# Mutating a nanobody against bis(5'-nucleosyl)-tetraphosphatase

The target was bis(5'-nucleosyl)-tetraphosphatase from Lactobacillus.

Target sequence: MEYSAGAIIFRTIETERKFLIVQSLWHRTWGFPKGHLENHETTLQAAHREVFEETGLRPNFLSQFKTSLTYPVASGQDKLVTLFLAQFDEQQVPIWQPEEIVDGKWVDLKTAKDLLSRPALFNCLQEANNFLDF

Starting nanobody, numbered sequentially along the chain: EVQLVESGGGLVQAGGFLRLSCELRGSISNTYVMAWFRQAPGKEREFVAGMALLTKYAEFVKGRFTISRDNAKSTVYLQMSSLKPEDTAIYFCARRTPSKSGTGVSAIDYWGRGTQVTVSS

Predicted starting complex, target first:
Amino acid sequence: MEYSAGAIIFRTIETERKFLIVQSLWHRTWGFPKGHLENHETTLQAAHREVFEETGLRPNFLSQFKTSLTYPVASGQDKLVTLFLAQFDEQQVPIWQPEEIVDGKWVDLKTAKDLLSRPALFNCLQEANNFLDF
Amino acid sequence: EVQLVESGGGLVQAGGFLRLSCELRGSISNTYVMAWFRQAPGKEREFVAGMALLTKYAEFVKGRFTISRDNAKSTVYLQMSSLKPEDTAIYFCARRTPSKSGTGVSAIDYWGRGTQVTVSS
């Protein structure tokens, strides 16, 4: 089992909530910023580190929520991805890590559903969005 | 199998206090959005309080009730104060389906069996 952690990052500008999705360099697929756990990190520690490395952003992590998905990788092992929810209500432009990320977008749910590479990623996003509002 | 088990109901005088508890039992992968509903005799089940990132209360609560949770005990609470005879009902713990939103009964996929609250004048 491989383990990765990352975050669903949202911002709310003038009542519009948008979520950050990123396009990976290697597969050109859309997902969330994330990476492998290192050096006995917790999943939360890894999520903080990977989000900063890949996007240059330091959002506020909301410790009450996390979600996960599992999928097979090329090695034949499964990969467990843990996603936290983090708030970044600033208009600062991300600085992508060129070895990992080729592009990124702040999107609504409709656009995220169209672009995210896996239905399970959208399911995670939907759960996060529903947690934000009652 | 998922079970929501309420406790803490009973008979109390007007102006009194009760704390309802809802223990979550079984395998639930997501319980981040939990709620309390109530049903008085002859009436429809109505939303009382809910907890997601923020809390939400029905208008009739008017600051008298507080929803909270203890994740270590897998328990959700409804602290009720300044109780009125109009609060007499069966109170139900509920989980909102992760893929749905709002305060409607149609958004709920798991219900508890309910606990009776009776407020005497």

All structures and binding effects here, however plausible, were predicted and not measured.

## 1. N30R and L54M

The first mutant paired N30R in CDR1 with L54M in CDR2, and predicted affinity rose. The binder's N30 had made a hydrogen bond to the target's helical E127. The longer, positively charged R30 formed a salt bridge there and also reached a target strand, packing against T67 and hydrogen bonding to it and to the S68 backbone. Binder L54 had lacked any steady contact, and M54 only grazed target F134.

CDR1 also rearranged: Y32 lost its contacts with target F65, K66 and F131, while T31 engaged Q64, F65 and K66. Arginine seemed the likelier source of the gain, although the mutations were not separated. Both entered the working design.

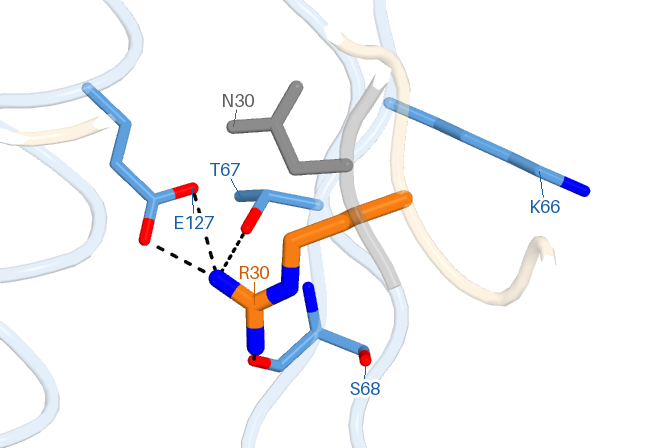
N30R beside target K66, T67, S68 and E127, with the old binder laid onto the new pose, the old side chain gray, the new one orange and target residues blue. Here and below, any dashes link polar atoms that lie close in one sampled model; only those that persist from model to model count as bonds in the text.

## 2. R30N and A52G

Combining R30N with A52G in CDR2 was expected to hurt badly. The mutant could not be placed reliably on the target. Asparagine gave up the charge and reach of R30, while glycine removed the methyl group that binder A52 had rested against target F131 and F134. Either loss could have mattered, and neither mutation was kept.

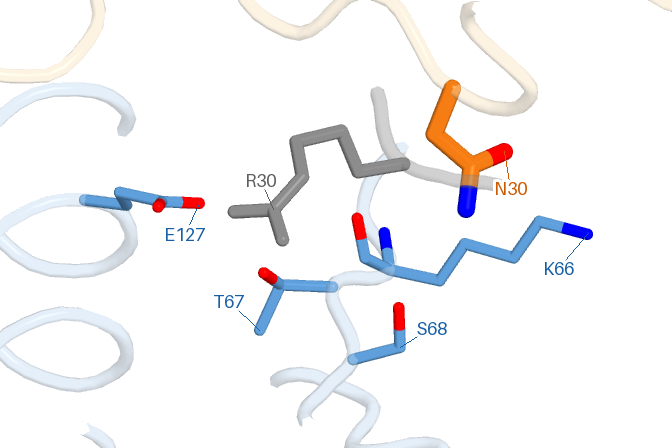
R30N near target K66, T67, S68 and E127, with the mutant laid onto the earlier design's pose.

## 3. S29D and S101T

With S29D in CDR1 and S101T in CDR3, the mutant came out ahead in the prediction. Binder S29 had only brushed target K66, T67 and S68, whereas D29 hydrogen bonded to S68. Likewise, the faint contact of binder S101 with target N130 became real packing with threonine's extra methyl group. Each mutation appeared to firm up a marginal contact, so the credit could not be divided. Both joined the working design.

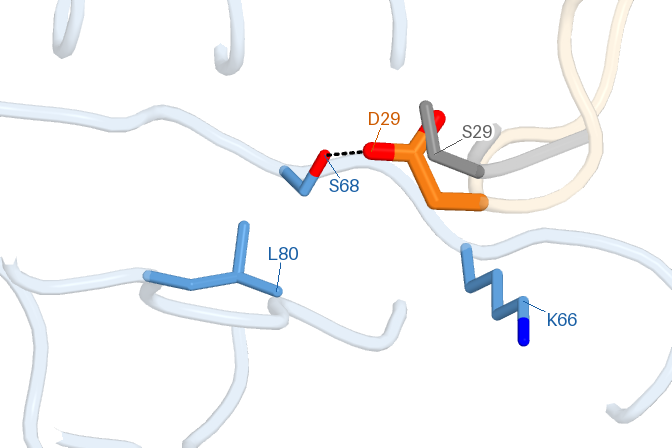
S29D with target K66, S68 and L80.

## 4. Y32F

Y32F in CDR1 left predicted affinity essentially unchanged. Binder Y32 had held no steady contact since the loop rearranged, and F32 barely reached target F131. The tyrosine hydroxyl therefore seemed to contribute little in this pose. The working design retained Y32.

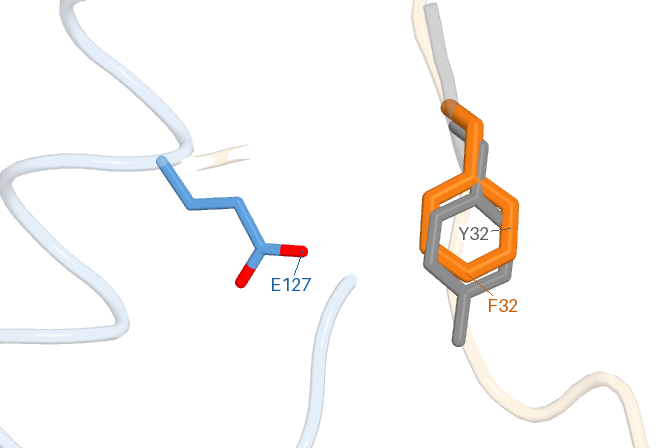
Y32F with target E127.

## 5. L53I

The CDR2 mutant L53I came out about level in the prediction. Binder L53 had packed against the target's hydrophobic L62, F131 and L132, with a backbone-to-backbone hydrogen bond to F131. Isoleucine preserved all of this and added contact with target Q64. The patch apparently accepted either isomer, and the extra contact brought no clear benefit. Leucine stayed.

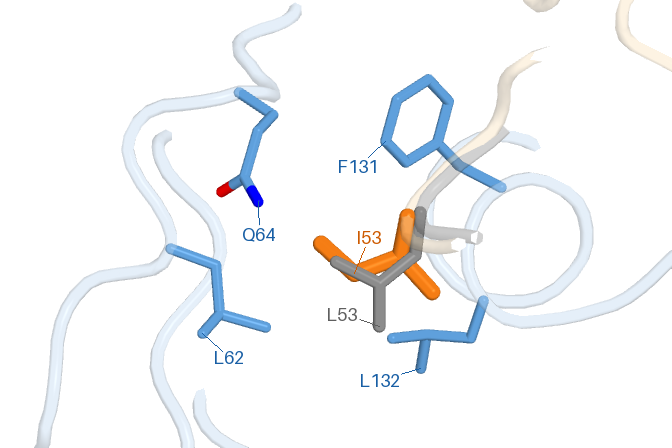
L53I among target L62, Q64, F131 and L132.

## 6. K56R

Predicted affinity fell with K56R in CDR2. Lysine and arginine both packed against target F134, so the contacts did not explain the drop, and the working design kept K56.

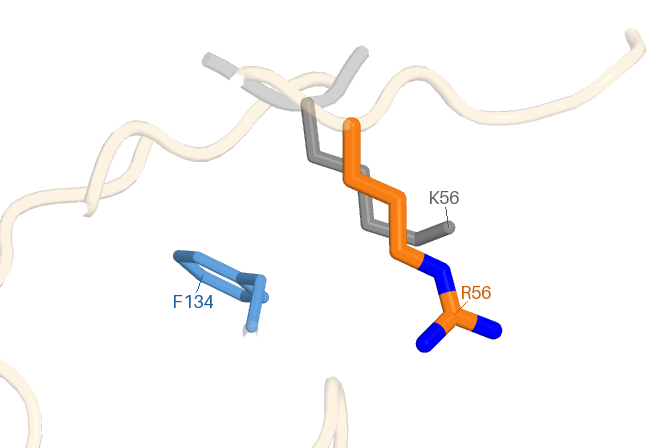
K56R beside target F134.

## 7. T31V

T31V in CDR1 was expected to hurt severely. No dependable pose emerged. Binder T31 had hydrogen bonded to the backbone of target Q64 and K66, packed against F65 and F131, and paired its own backbone with that of K66. Valine has nearly the same shape as threonine but carries a methyl in place of the hydroxyl. This single swap suggested that the hydroxyl anchored CDR1 to the target loop, whose backbone needed a polar partner. T31 was retained.

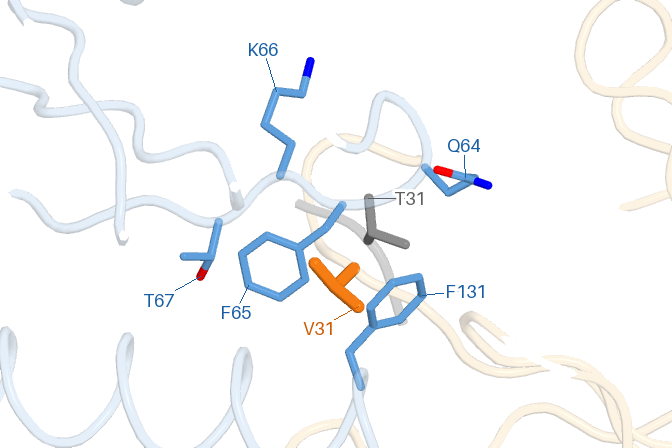
T31V with target Q64, F65, K66, T67 and F131.

## 8. G50L and L53E

A mutant carrying G50L and L53E, both in CDR2, came out far behind in the prediction. Its position on the target was uncertain. Binder G50 had lain just within reach of target F134, where leucine may have been too bulky. Glutamate at binder position 53 would have brought a charge against the hydrophobic L62, F131 and L132 of the target, a costly place to shed water. Either change might have sufficed, and both were discarded.

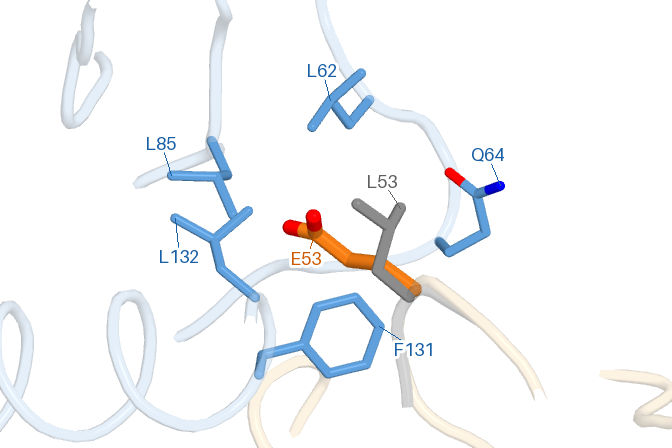
L53E near target L62, Q64, L85, F131 and L132, with the mutant laid onto the earlier design's pose.

## 9. P98S

With P98S in CDR3, predicted affinity fell steeply. The mutant lacked a convincing bound arrangement. Binder P98 had packed against target E127 and hydrogen bonded through its backbone to N130. Serine could in principle make the same backbone bond, so the loss more likely reflected the proline ring, which supplied packing surface and restrained the loop. Proline remained.

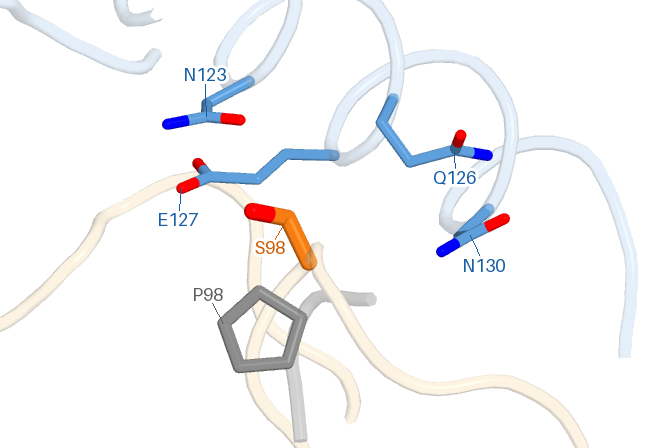
P98S near target N123, Q126, E127 and N130, with the mutant laid onto the earlier design's pose.

## 10. R30M and S99E

R30M in CDR1 together with S99E in CDR3 was expected to hurt greatly. Again the pose was unresolved. Methionine retained much of the length of binder R30 but could not reproduce its salt bridge to target E127 or its hydrogen bonds to T67 and S68. Binder S99 had bonded through its backbone to target N130, and a glutamate there may have been unwelcome near the acidic E127. The effects could not be separated, and neither mutation was adopted.

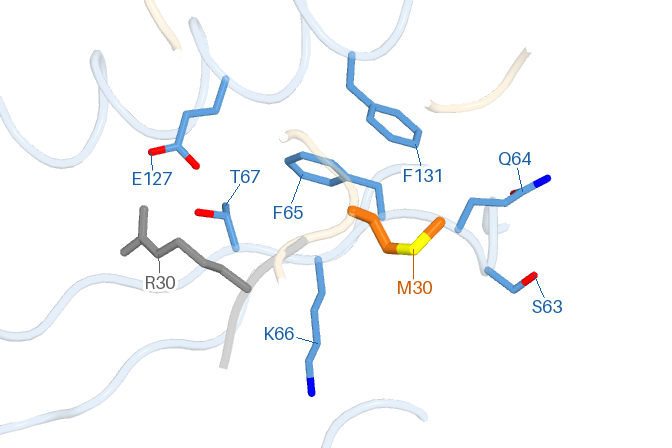
R30M near target S63, Q64, F65, K66, T67, E127 and F131, with the mutant laid onto the earlier design's pose.

## 11. R30N and T31V

The CDR1 double mutant R30N and T31V finished far behind in the prediction. Neither new residue held a steady contact, so their links to the target's loop, strand and E127 disappeared. Binder A52 also lost its packing on target F134. Since T31V alone had caused a large predicted loss, this mutant said little about R30N itself. The working design was unchanged.

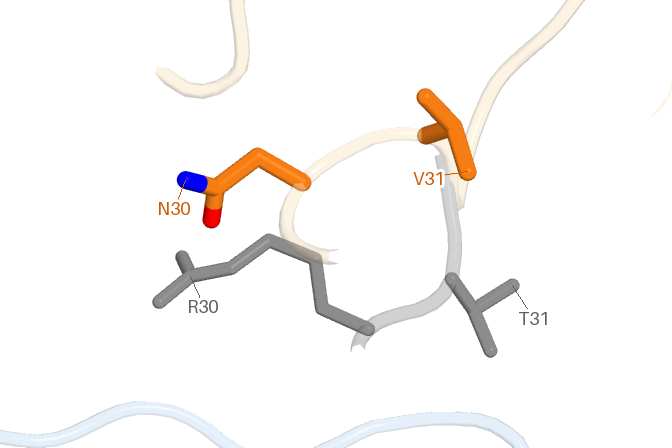
T31V and R30N, with the old binder laid onto the new pose and no target residue close enough to draw.

## 12. L53F

L53F in CDR2 was expected to help. Phenylalanine kept leucine's packing on target L62, F131 and L132 and the backbone bond to F131, and it also reached Q64. Isoleucine had touched the same residues without benefit, so the gain probably came from how fully the broad aromatic ring covered the patch. Elsewhere, binder R30 regained packing on target E127, and binder G102 formed a backbone-to-backbone hydrogen bond with target F134. F53 entered the working design.

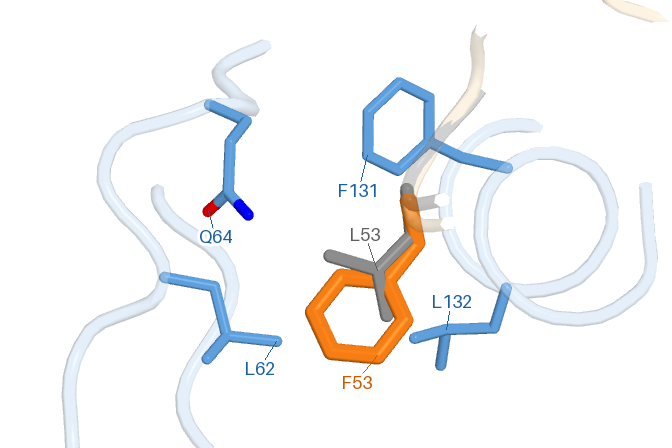
L53F among target L62, Q64, F131 and L132.

## 13. G50A

Predicted affinity fell sharply with G50A in CDR2. The new methyl group packed against target F134, which glycine had only skimmed. However, the binder's framework residue F47 lost its own contact with F134, and binder R30 lost its hydrogen bond to target T67 and its packing on E127. Even a methyl apparently crowded this spot enough to shift the binder, consistent with the earlier mutant containing G50L. Glycine stayed.

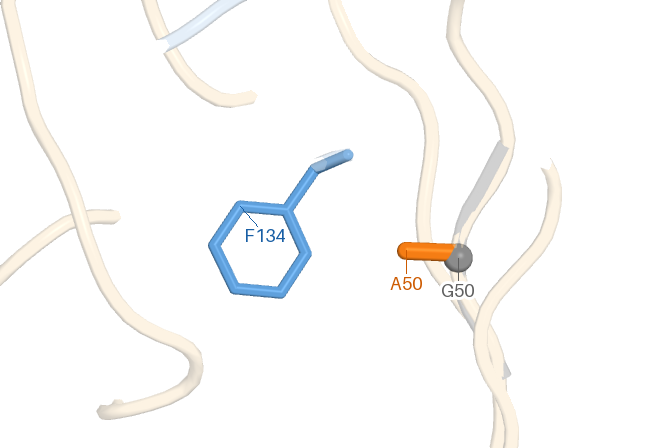
G50A beside target F134, with the old binder laid onto the new pose.

## 14. T31I and K56R

Pairing T31I in CDR1 with K56R in CDR2 put the mutant far behind in the prediction. Binder I31 kept none of threonine's steady contacts, while R56 still packed on target F134. Binder V33 gained contact with F134, but R30 lost its packing on target T67 and E127, and F53 drew away from target Q64. K56R alone had been expected to hurt less, so the missing hydroxyl probably added to the damage, as with T31V. Both mutations were dropped.

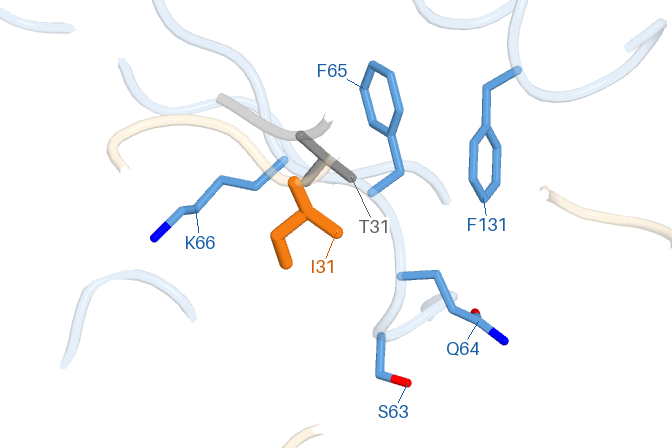
T31I with target S63, Q64, F65, K66 and F131.

## 15. V33I and T101I

V33I in CDR1 with T101I in CDR3 brought a large fall in predicted affinity. Binder I33 kept valine's packing on target F131 and added F134, while binder I101 packed on target N130 as threonine had. Binder F53 lost contact with target Q64. These modest changes did not account for so large a drop, though the added bulk may have disturbed the fit. Neither mutation was carried forward.

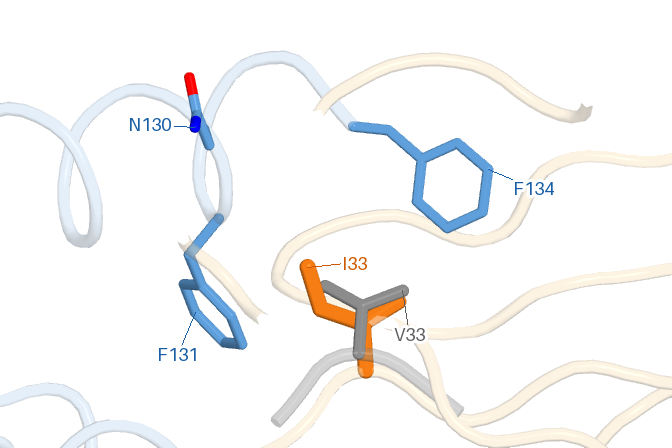
V33I with target N130, F131 and F134.

## The final design

The best design was the mutant from step 12, carrying S29D, N30R, L53F, L54M and S101T. It came out far ahead of the starting nanobody in the prediction, with a confidently modelled interface.

Final sequence: EVQLVESGGGLVQAGGFLRLSCELRGSIDRTYVMAWFRQAPGKEREFVAGMAFMTKYAEFVKGRFTISRDNAKSTVYLQMSSLKPEDTAIYFCARRTPSKTGTGVSAIDYWGRGTQVTVSS

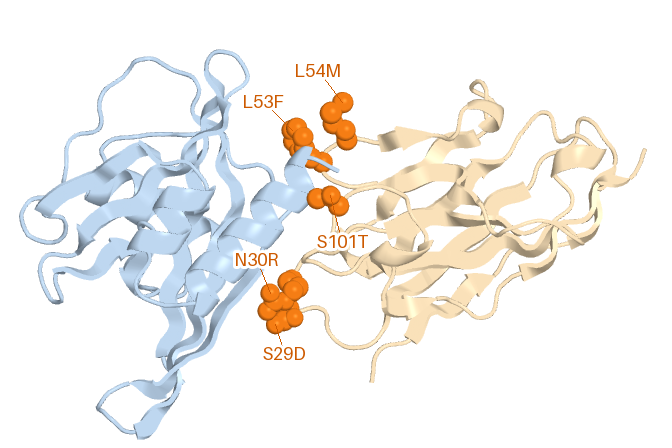
The final complex, with the target pale blue, the binder pale orange and side chains that differ from the start as orange spheres.

## What this target wants from a binder

Along the target's Q64 to S68 stretch, the predictions favored polar partners in CDR1. Binder position 31 needed threonine, apparently for its hydroxyl, and position 30 did best with arginine, which spanned from the target strand to E127. D29 added a hydrogen bond to target S68, though its benefit was never isolated.

The target's L62, F131 and L132 patch favored a hydrophobic residue at binder position 53, with phenylalanine the best tried. Around target F131 and F134, the predictions supported keeping binder V33, F47, A52 and K56, with glycine at position 50 leaving room. CDR3 held target N130 largely through backbone hydrogen bonds and favored proline at position 98, with T101 packing alongside.

The predictions argued against purely hydrophobic residues at binder position 31, a side chain at 50, arginine at 56 and serine at 98. Removing the charge at 30, adding one at 53 or 99, shrinking 52 and enlarging 33 or 101 to isoleucine also looked risky, though these were tried only in pairs. An extra contact did not by itself raise predicted affinity, especially when existing contacts were lost along the way.